# Single changes in a nanobody directed at a HicB-like antitoxin

Target, a HicB-like antitoxin domain-containing protein: MISIDYDVIVFEENETYIAYCPELDVSSCGHSIEHSKEMLRTAIRLFIEETEKMGTLKDILEESRFKKDVNGRWLPPRLVATELVRLS

Starting nanobody: QVQLVESGGGMVQPGGSLRLSCAASGFTSLAPFMSWVRRAPGKGPEWVSVISGFGHKTSYADSVEGRFTISRDNAKNTLYLQMNSLKPEDTALYYCARLAPEDGELYFYWGQGTQVTVSS

Computed backbone of the complex, before any changes:
């Protein structure tokens, strides 16, 4: 399994929590914030495994603007802000 | 309960086209990544294509890249595989696969499959 960091955004919808990784466009859900994040971790692991088997993992990570650091860990683009914006 | 139903398979001549569909039901509104997997006679499963939750990332096996296109319609909870320029080597039973939660864990679910036969 490669070493990778990723960002997580958690939404609540109808008492269900949805954890989403914006860089890879992968999501999962759970009955709590922590459970949804754990389920997302598993979903990302499986997504990486499938794309690795297909020989396309590196291409996907680079298209998603991940960069490999000096220790071989894949890092997402630097997330510096999130905002709720009203367009009216 | 959770169900995946593949359709759109059939017999086609080399160079022909088919569009496979996979209808998912009994799942939450969550849109996990989905895959097409095929099993040819006498061979093990081969990952054909993967699509991410909102369709922003797609991936294809070398043997089908340029000929097959994976897509999804999350409003209809349906996965598609457009197969063009079909070859006899594409003959296989095609399954869609997705993750779904059960008892707090994630499991892969597979449909019954739809047969694609490419022959002259």
């Amino acid at each position: 399994m490669i070493s990778i960091d990723y960002d997580v955004i958690v939404f609540e919808e109808n008492e269900t929590y949805i954890a989403y990784c914006p860089e890879l466009d992968v999501s999962s859900c759970g009955h709590s914030i922590e459970h949804s994040k754990e389920m997302l971790r598993t979903a990302i692991r499986l997504f990486i495994e499938e794309t690795e088997k297909m020989g396309t993992l590196k291409d996907i990570l680079e298209e998603s603007r991940f960069k490999k650091d000096v220790n071989g860990r894949w890092l997402p683009p630097r997330l510096v802000a999130t905002e709720l914006v009203r367009l009216s | 309960q959770v169900q995946l139903v593949e359709s759109g398979g059939g017999m086609v001549q080399p160079g022909g086209s088919l569009r496979l569909s996979c209808a998912a039901s009994g799942f939450t509104s969550l849109a996990p990544f989905m895959s097409w997997v095929r099993r040819a006679p006498g061979k093990g499963p081969e990952w054909v294509s993967v699509i991410s939750g909102f369709g922003h990332k797609t991936s294809y096996a070398d043997s089908v890249e340029g000929r097959f296109t994976i897509s999804r319609d999350n409003a209809k909870n349906t996965l598609y595989l457009q197969m063009n320029s079909l070859k006899p080597e594409d003959t296989a039973l095609y399954y869609c696969a997705r993750l779904a939660p059960e008892d707090g864990e994630l499991y892969f679910y597979w449909g019954q499959g739809t047969q694609v036969t490419v022959s002259s």

The site on the target combined a strand running from Asp25 to Ser28 with a helical surface that included Met39, Ala43, Leu46, Phe47, Glu50 and Met54. The nanobody's CDR2 gathered around target Asp25, while its Phe33, Trp47 and CDR3 faced the helical surface. Residues are numbered sequentially along each chain, not by an antibody scheme.

All structures and outcomes were computed, and none was measured experimentally. Each candidate carried one change and was compared with the parent sequence, the best design up to that point.

## Asparagine in place of Gly55

Asparagine in place of Gly55 in CDR2 gave a far poorer predicted binder and was not kept. The glycine backbone had hydrogen-bonded to target Asp25, whereas the candidate could not be placed reliably on the target. The larger side chain may not have suited this loop.

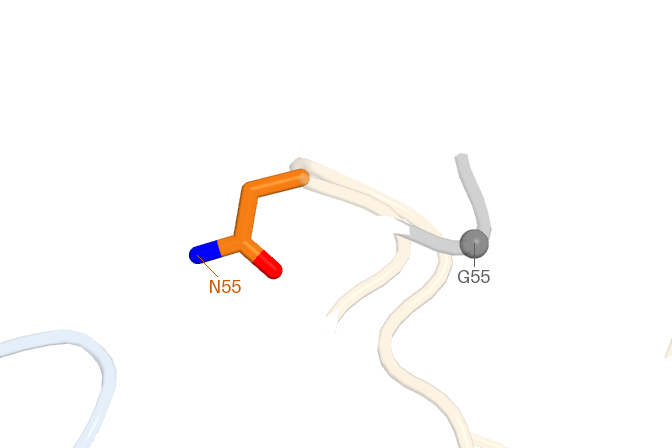
Asparagine (orange) in place of Gly55 (gray), with the parent overlaid on the new pose and no target residue (blue elsewhere) near enough to draw. Here and below, any dashes link polar atoms that lie close in one sampled model; the description keeps to bonds found in a majority of the models.

## Tyrosine in place of Phe108

Tyrosine in place of Phe108 in CDR3 was predicted to boost binding and entered the parent sequence. Phenylalanine had rested against target Leu46 and Glu50. Tyrosine stayed against Glu50 and also hydrogen-bonded to it, suggesting that the added hydroxyl gave the carboxylate a useful partner.

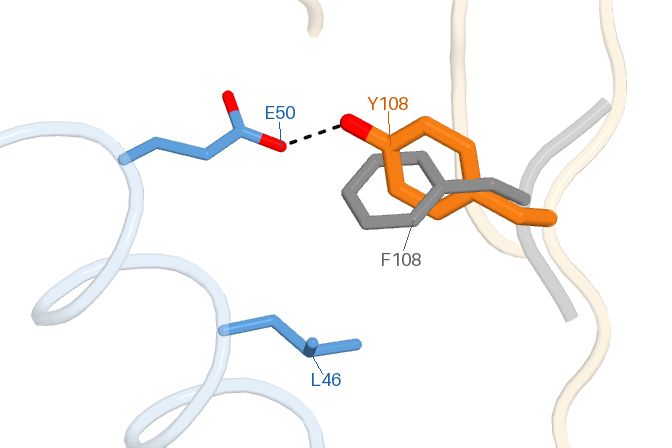
Tyrosine in place of Phe108, with target Leu46 and Glu50.

## Isoleucine in place of Leu106

With isoleucine in place of Leu106 in CDR3, the predicted effect was negative, so leucine stayed. Leucine had touched target Met39, Thr42 and Ala43. Isoleucine lost Ala43, although binder Pro101 gained contact with Met39. Branching nearer the backbone probably fitted this helix less well.

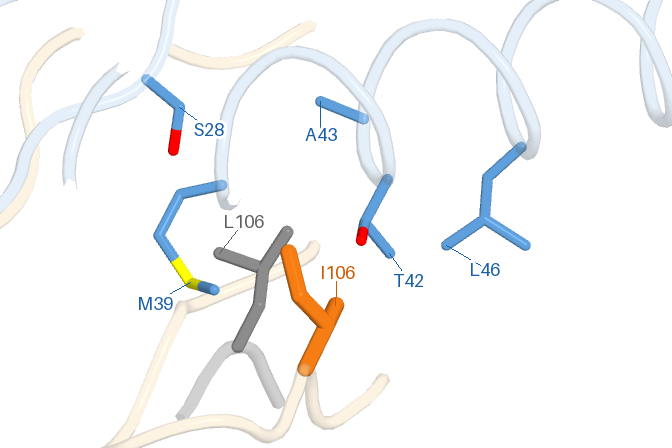
Isoleucine in place of Leu106, near target Met39, Thr42 and Ala43.

## Glutamate in place of Phe33

Glutamate in place of Phe33 in CDR1 was predicted to diminish binding sharply and was dropped. The ring had lain against target Ala43, Leu46, Phe47 and Glu50, and without it no dependable complex emerged. A carboxylate was probably ill suited to a largely nonpolar patch bordered by another acid.

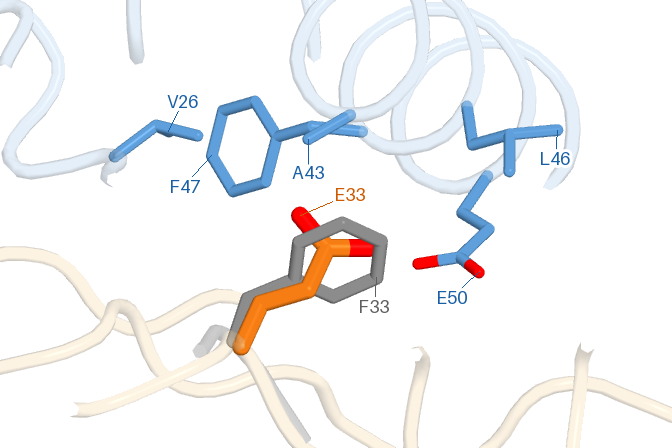
Glutamate in place of Phe33, with target Ala43, Leu46, Phe47 and Glu50.

## Glycine in place of His56

The candidate with glycine in place of His56 in CDR2 was a poorer predicted binder and was set aside. Histidine had leaned on target Asp25 and bonded to it through the backbone, whereas glycine only grazed it. A new backbone hydrogen bond from binder Gly53 to Asp25 apparently did not make up for the loss.

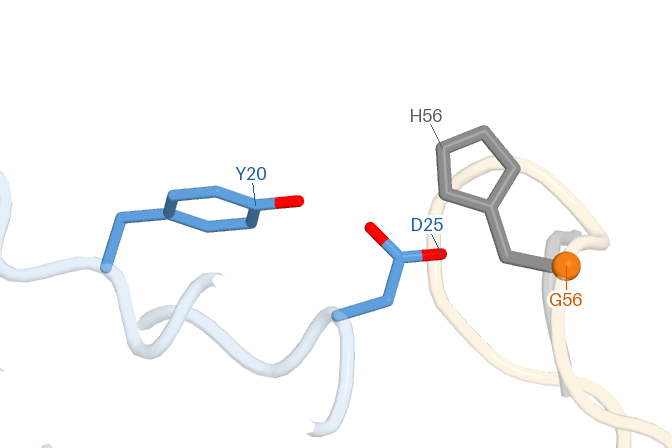
Glycine in place of His56, beside target Tyr20 and Asp25.

## Phenylalanine in place of Leu106

Phenylalanine in place of Leu106 had a negative predicted effect, and leucine again remained. The ring kept target Met39 and Thr42 but exchanged Ala43 for Leu46, while binder Phe33 lost contact with target Glu50. Both replacements for Leu106 gave up Ala43, suggesting that shape mattered beyond hydrophobicity.

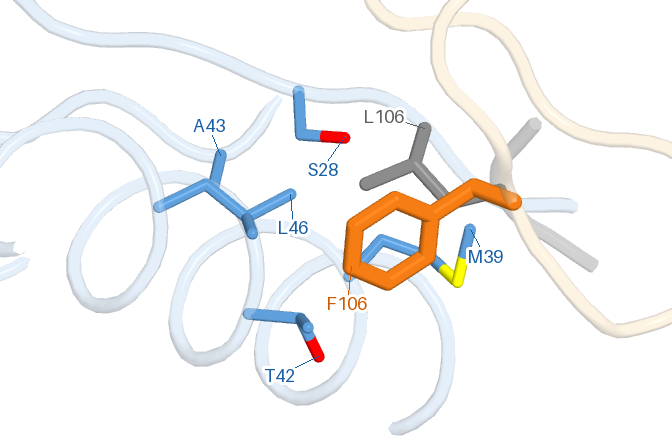
Phenylalanine in place of Leu106, with target Met39, Thr42, Ala43 and Leu46.

## Lysine in place of Ser52

Lysine in place of Ser52 in CDR2 produced a much poorer predicted binder, which was discarded. Serine had sat against target Asp25 and hydrogen-bonded to it; with lysine, the binding arrangement became uncertain. Despite its complementary charge, lysine was probably too long for the space.

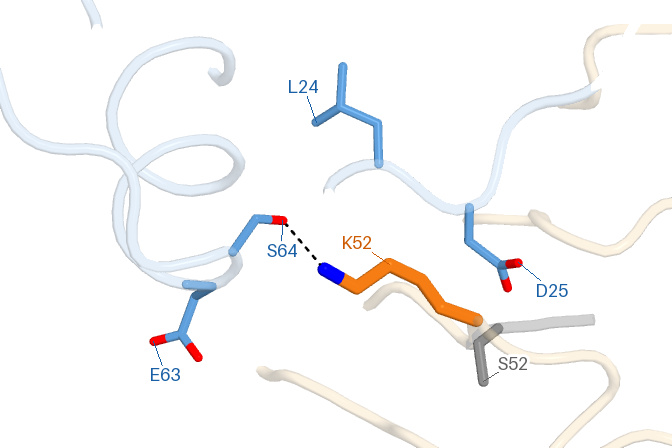
Lysine in place of Ser52, with the parent overlaid on the new pose and target Leu24, Asp25, Glu63 and Ser64 drawn.

## Lysine in place of Gly53

The predicted effect of lysine in place of Gly53, also in CDR2, was strongly negative, leaving the parent sequence unaltered. Glycine had formed a backbone-to-backbone hydrogen bond with target Asp25. The candidate had no trustworthy placement, perhaps because a long side chain obstructed this close approach.

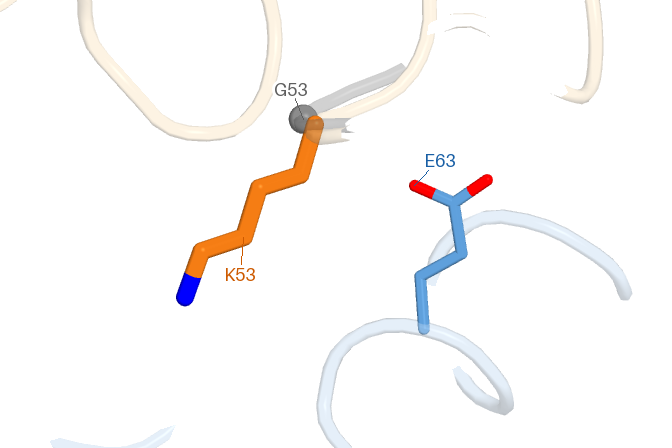
Lysine in place of Gly53, with the parent overlaid on the new pose and target Glu63 drawn.

## Isoleucine in place of Phe33

Isoleucine in place of Phe33 made a far poorer predicted binder and was rejected. Where phenylalanine had covered target Ala43, Leu46, Phe47 and Glu50, no reliable interface could be modelled. Together with the glutamate result, this suggested that the patch favored a broad aromatic ring and that nonpolar character alone was insufficient.

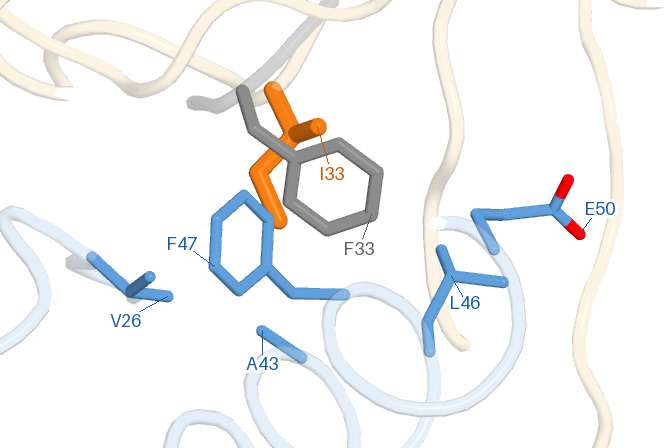
Isoleucine in place of Phe33, with target Ala43, Leu46, Phe47 and Glu50.

## Phenylalanine in place of Leu30

Phenylalanine in place of Leu30 in CDR1 gave a far better predicted binder, which became the parent sequence. In the preceding parent, leucine had touched only target Ser27. The ring reached Ile18, Ser27, Ser28 and Cys29, and this wider coverage around the strand plausibly explained the gain.

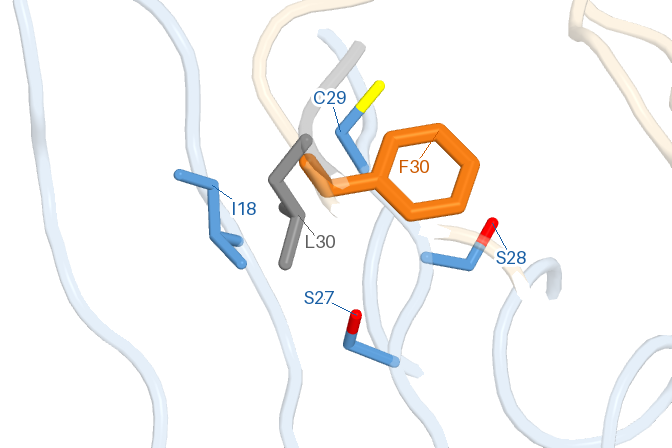
Phenylalanine in place of Leu30, with target Ile18, Ser27, Ser28 and Cys29.

## Lysine in place of Ser59

Lysine in place of Ser59 in CDR2 was predicted to diminish binding greatly and was not retained. Serine's hydrogen bond to target Thr56 gave way to packing against Thr56 and Ile60 and a salt bridge with Glu63. The lost bond, or the cost of accommodating a long charged side chain, may have outweighed these additions.

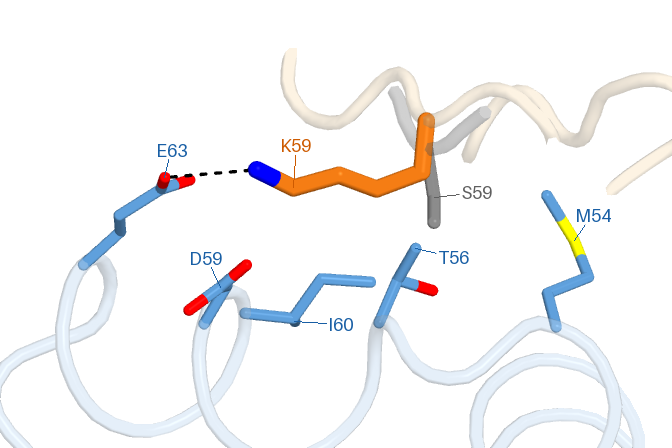
Lysine in place of Ser59, near target Thr56, Ile60 and Glu63.

## Arginine in place of His56

For arginine in place of His56, the predicted effect was positive, and the change was carried forward. Arginine preserved histidine's packing and backbone hydrogen bond with target Asp25 and added a hydrogen bond to Tyr20. Its reach and positive charge probably suited this acidic spot, where glycine had offered neither.

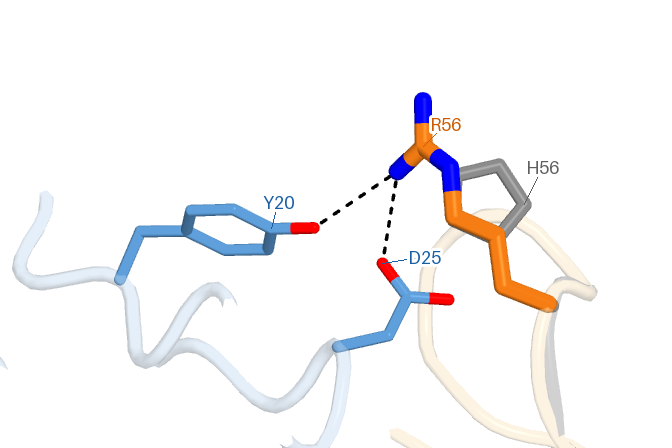
Arginine in place of His56, beside target Tyr20 and Asp25.

## Asparagine in place of Pro101

Asparagine in place of Pro101 in CDR3 yielded a poorer predicted binder, so proline was kept. Both residues touched target Cys29, and asparagine also hydrogen-bonded to its backbone. The contacts therefore did not explain the result; proline's rigidity may have helped to shape the loop.

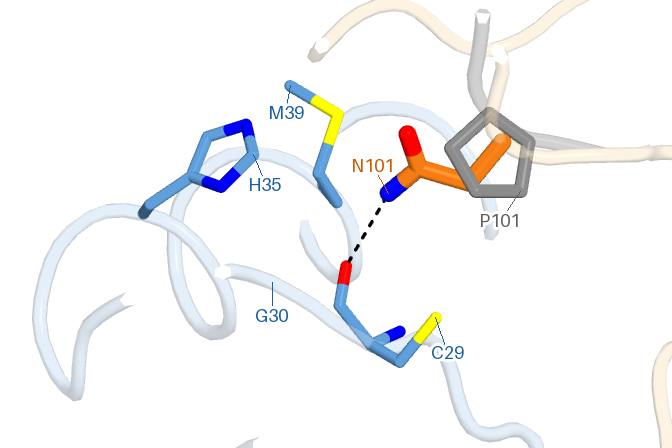
Asparagine in place of Pro101, with target Cys29, Gly30, His35 and Met39.

## Alanine in place of Gly55

Alanine in place of Gly55 left predicted binding essentially unchanged and was not adopted. The backbone hydrogen bond to target Asp25 persisted. The position thus appeared to tolerate a methyl group, though not the larger, polar side chain of asparagine.

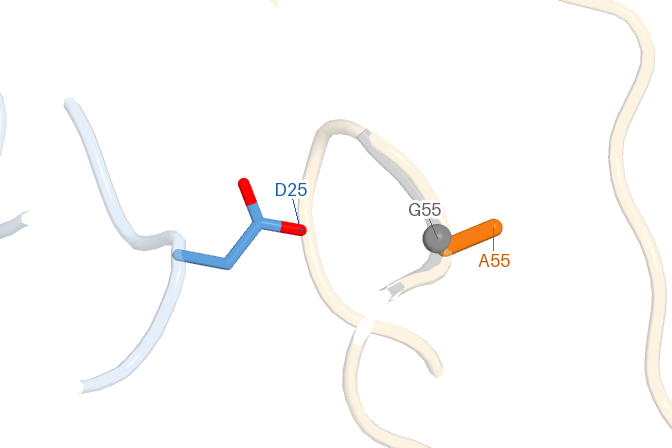
Alanine in place of Gly55, beside target Asp25.

## Isoleucine in place of Lys57

With isoleucine in place of Lys57 in CDR2, the predicted effect was about neutral, and lysine stayed. A hydrogen bond to target Ser64 was traded for nonpolar contact with Leu24 and Ile60, while binder Arg56 gained a hydrogen bond to the backbone of target Pro22. The gains and the loss seemingly balanced.

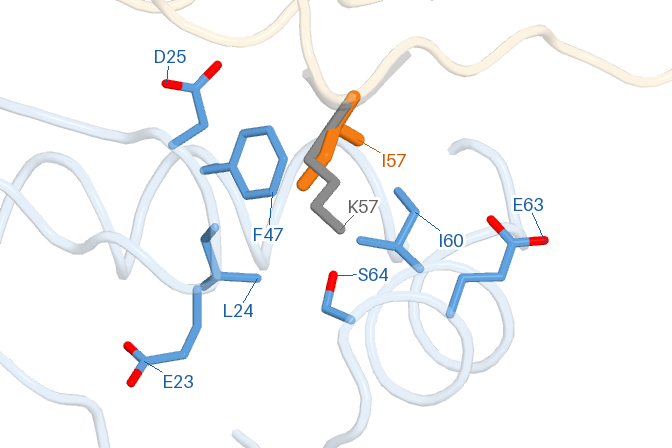
Isoleucine in place of Lys57, near target Leu24, Ile60 and Ser64.

## Serine in place of Gly53

Serine in place of Gly53 was predicted to boost binding and was kept. It maintained the backbone pairing with target Asp25, touched Val26, and hydrogen-bonded to both the backbone and side chain of Ser27. Unlike lysine, it was apparently small enough to fit along the strand.

Elsewhere, binder Pro32 and Lys57 gained contact with target Ala43 and Leu24, respectively. Binder Phe30 lost target Ser28 and Cys29, and binder Ala31 lost its backbone hydrogen bond to Ser27.

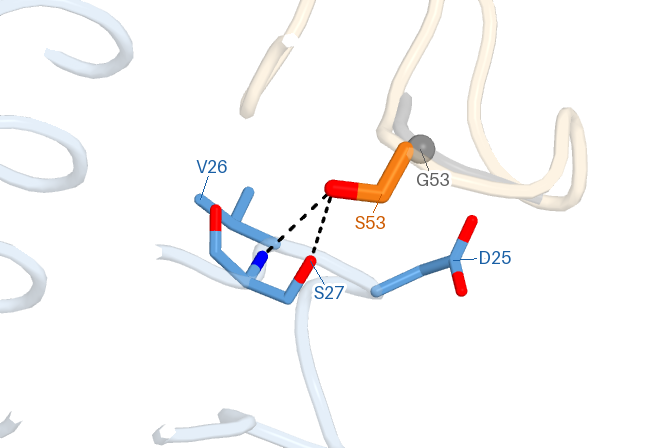
Serine in place of Gly53, with target Asp25, Val26 and Ser27.

## The best design and what the predictions favored

Best sequence overall: QVQLVESGGGMVQPGGSLRLSCAASGFTSFAPFMSWVRRAPGKGPEWVSVISSFGRKTSYADSVEGRFTISRDNAKNTLYLQMNSLKPEDTALYYCARLAPEDGELYYYWGQGTQVTVSS

This design carried Phe30, Ser53, Arg56 and Tyr108. It was a far better predicted binder than the starting nanobody, and its interface was modelled with confidence.

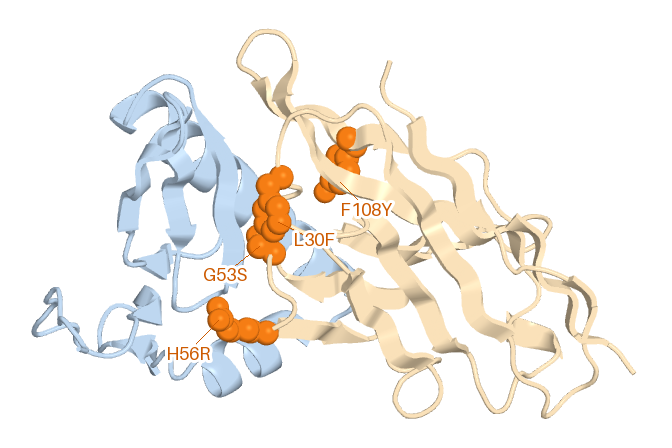
The final complex, with the target in pale blue, the binder in pale orange and side chains that differ from the start as orange spheres.

Around target Asp25, the predictions favored a compact CDR2 rich in hydrogen-bond donors: serine at binder positions 52 and 53, glycine or alanine at 55, and arginine at 56, which formed a salt bridge with Asp25 in the final model. Phenylalanine was preferred to leucine at binder position 30, although its broad contact with the target did not persist alongside Ser53.

On the helical surface, they favored an aromatic ring at binder position 33 and leucine at 106 for nonpolar packing, with tyrosine at 108 bonding to target Glu50 and serine at 59 bonding to target Thr56. Binder position 57 accepted either lysine or isoleucine.

The predictions disfavored lysine at binder positions 52, 53 and 59, even with acidic target residues nearby. They also disfavored asparagine at 55 or 101, glycine at 56, loss of the ring at 33, and isoleucine or phenylalanine at 106.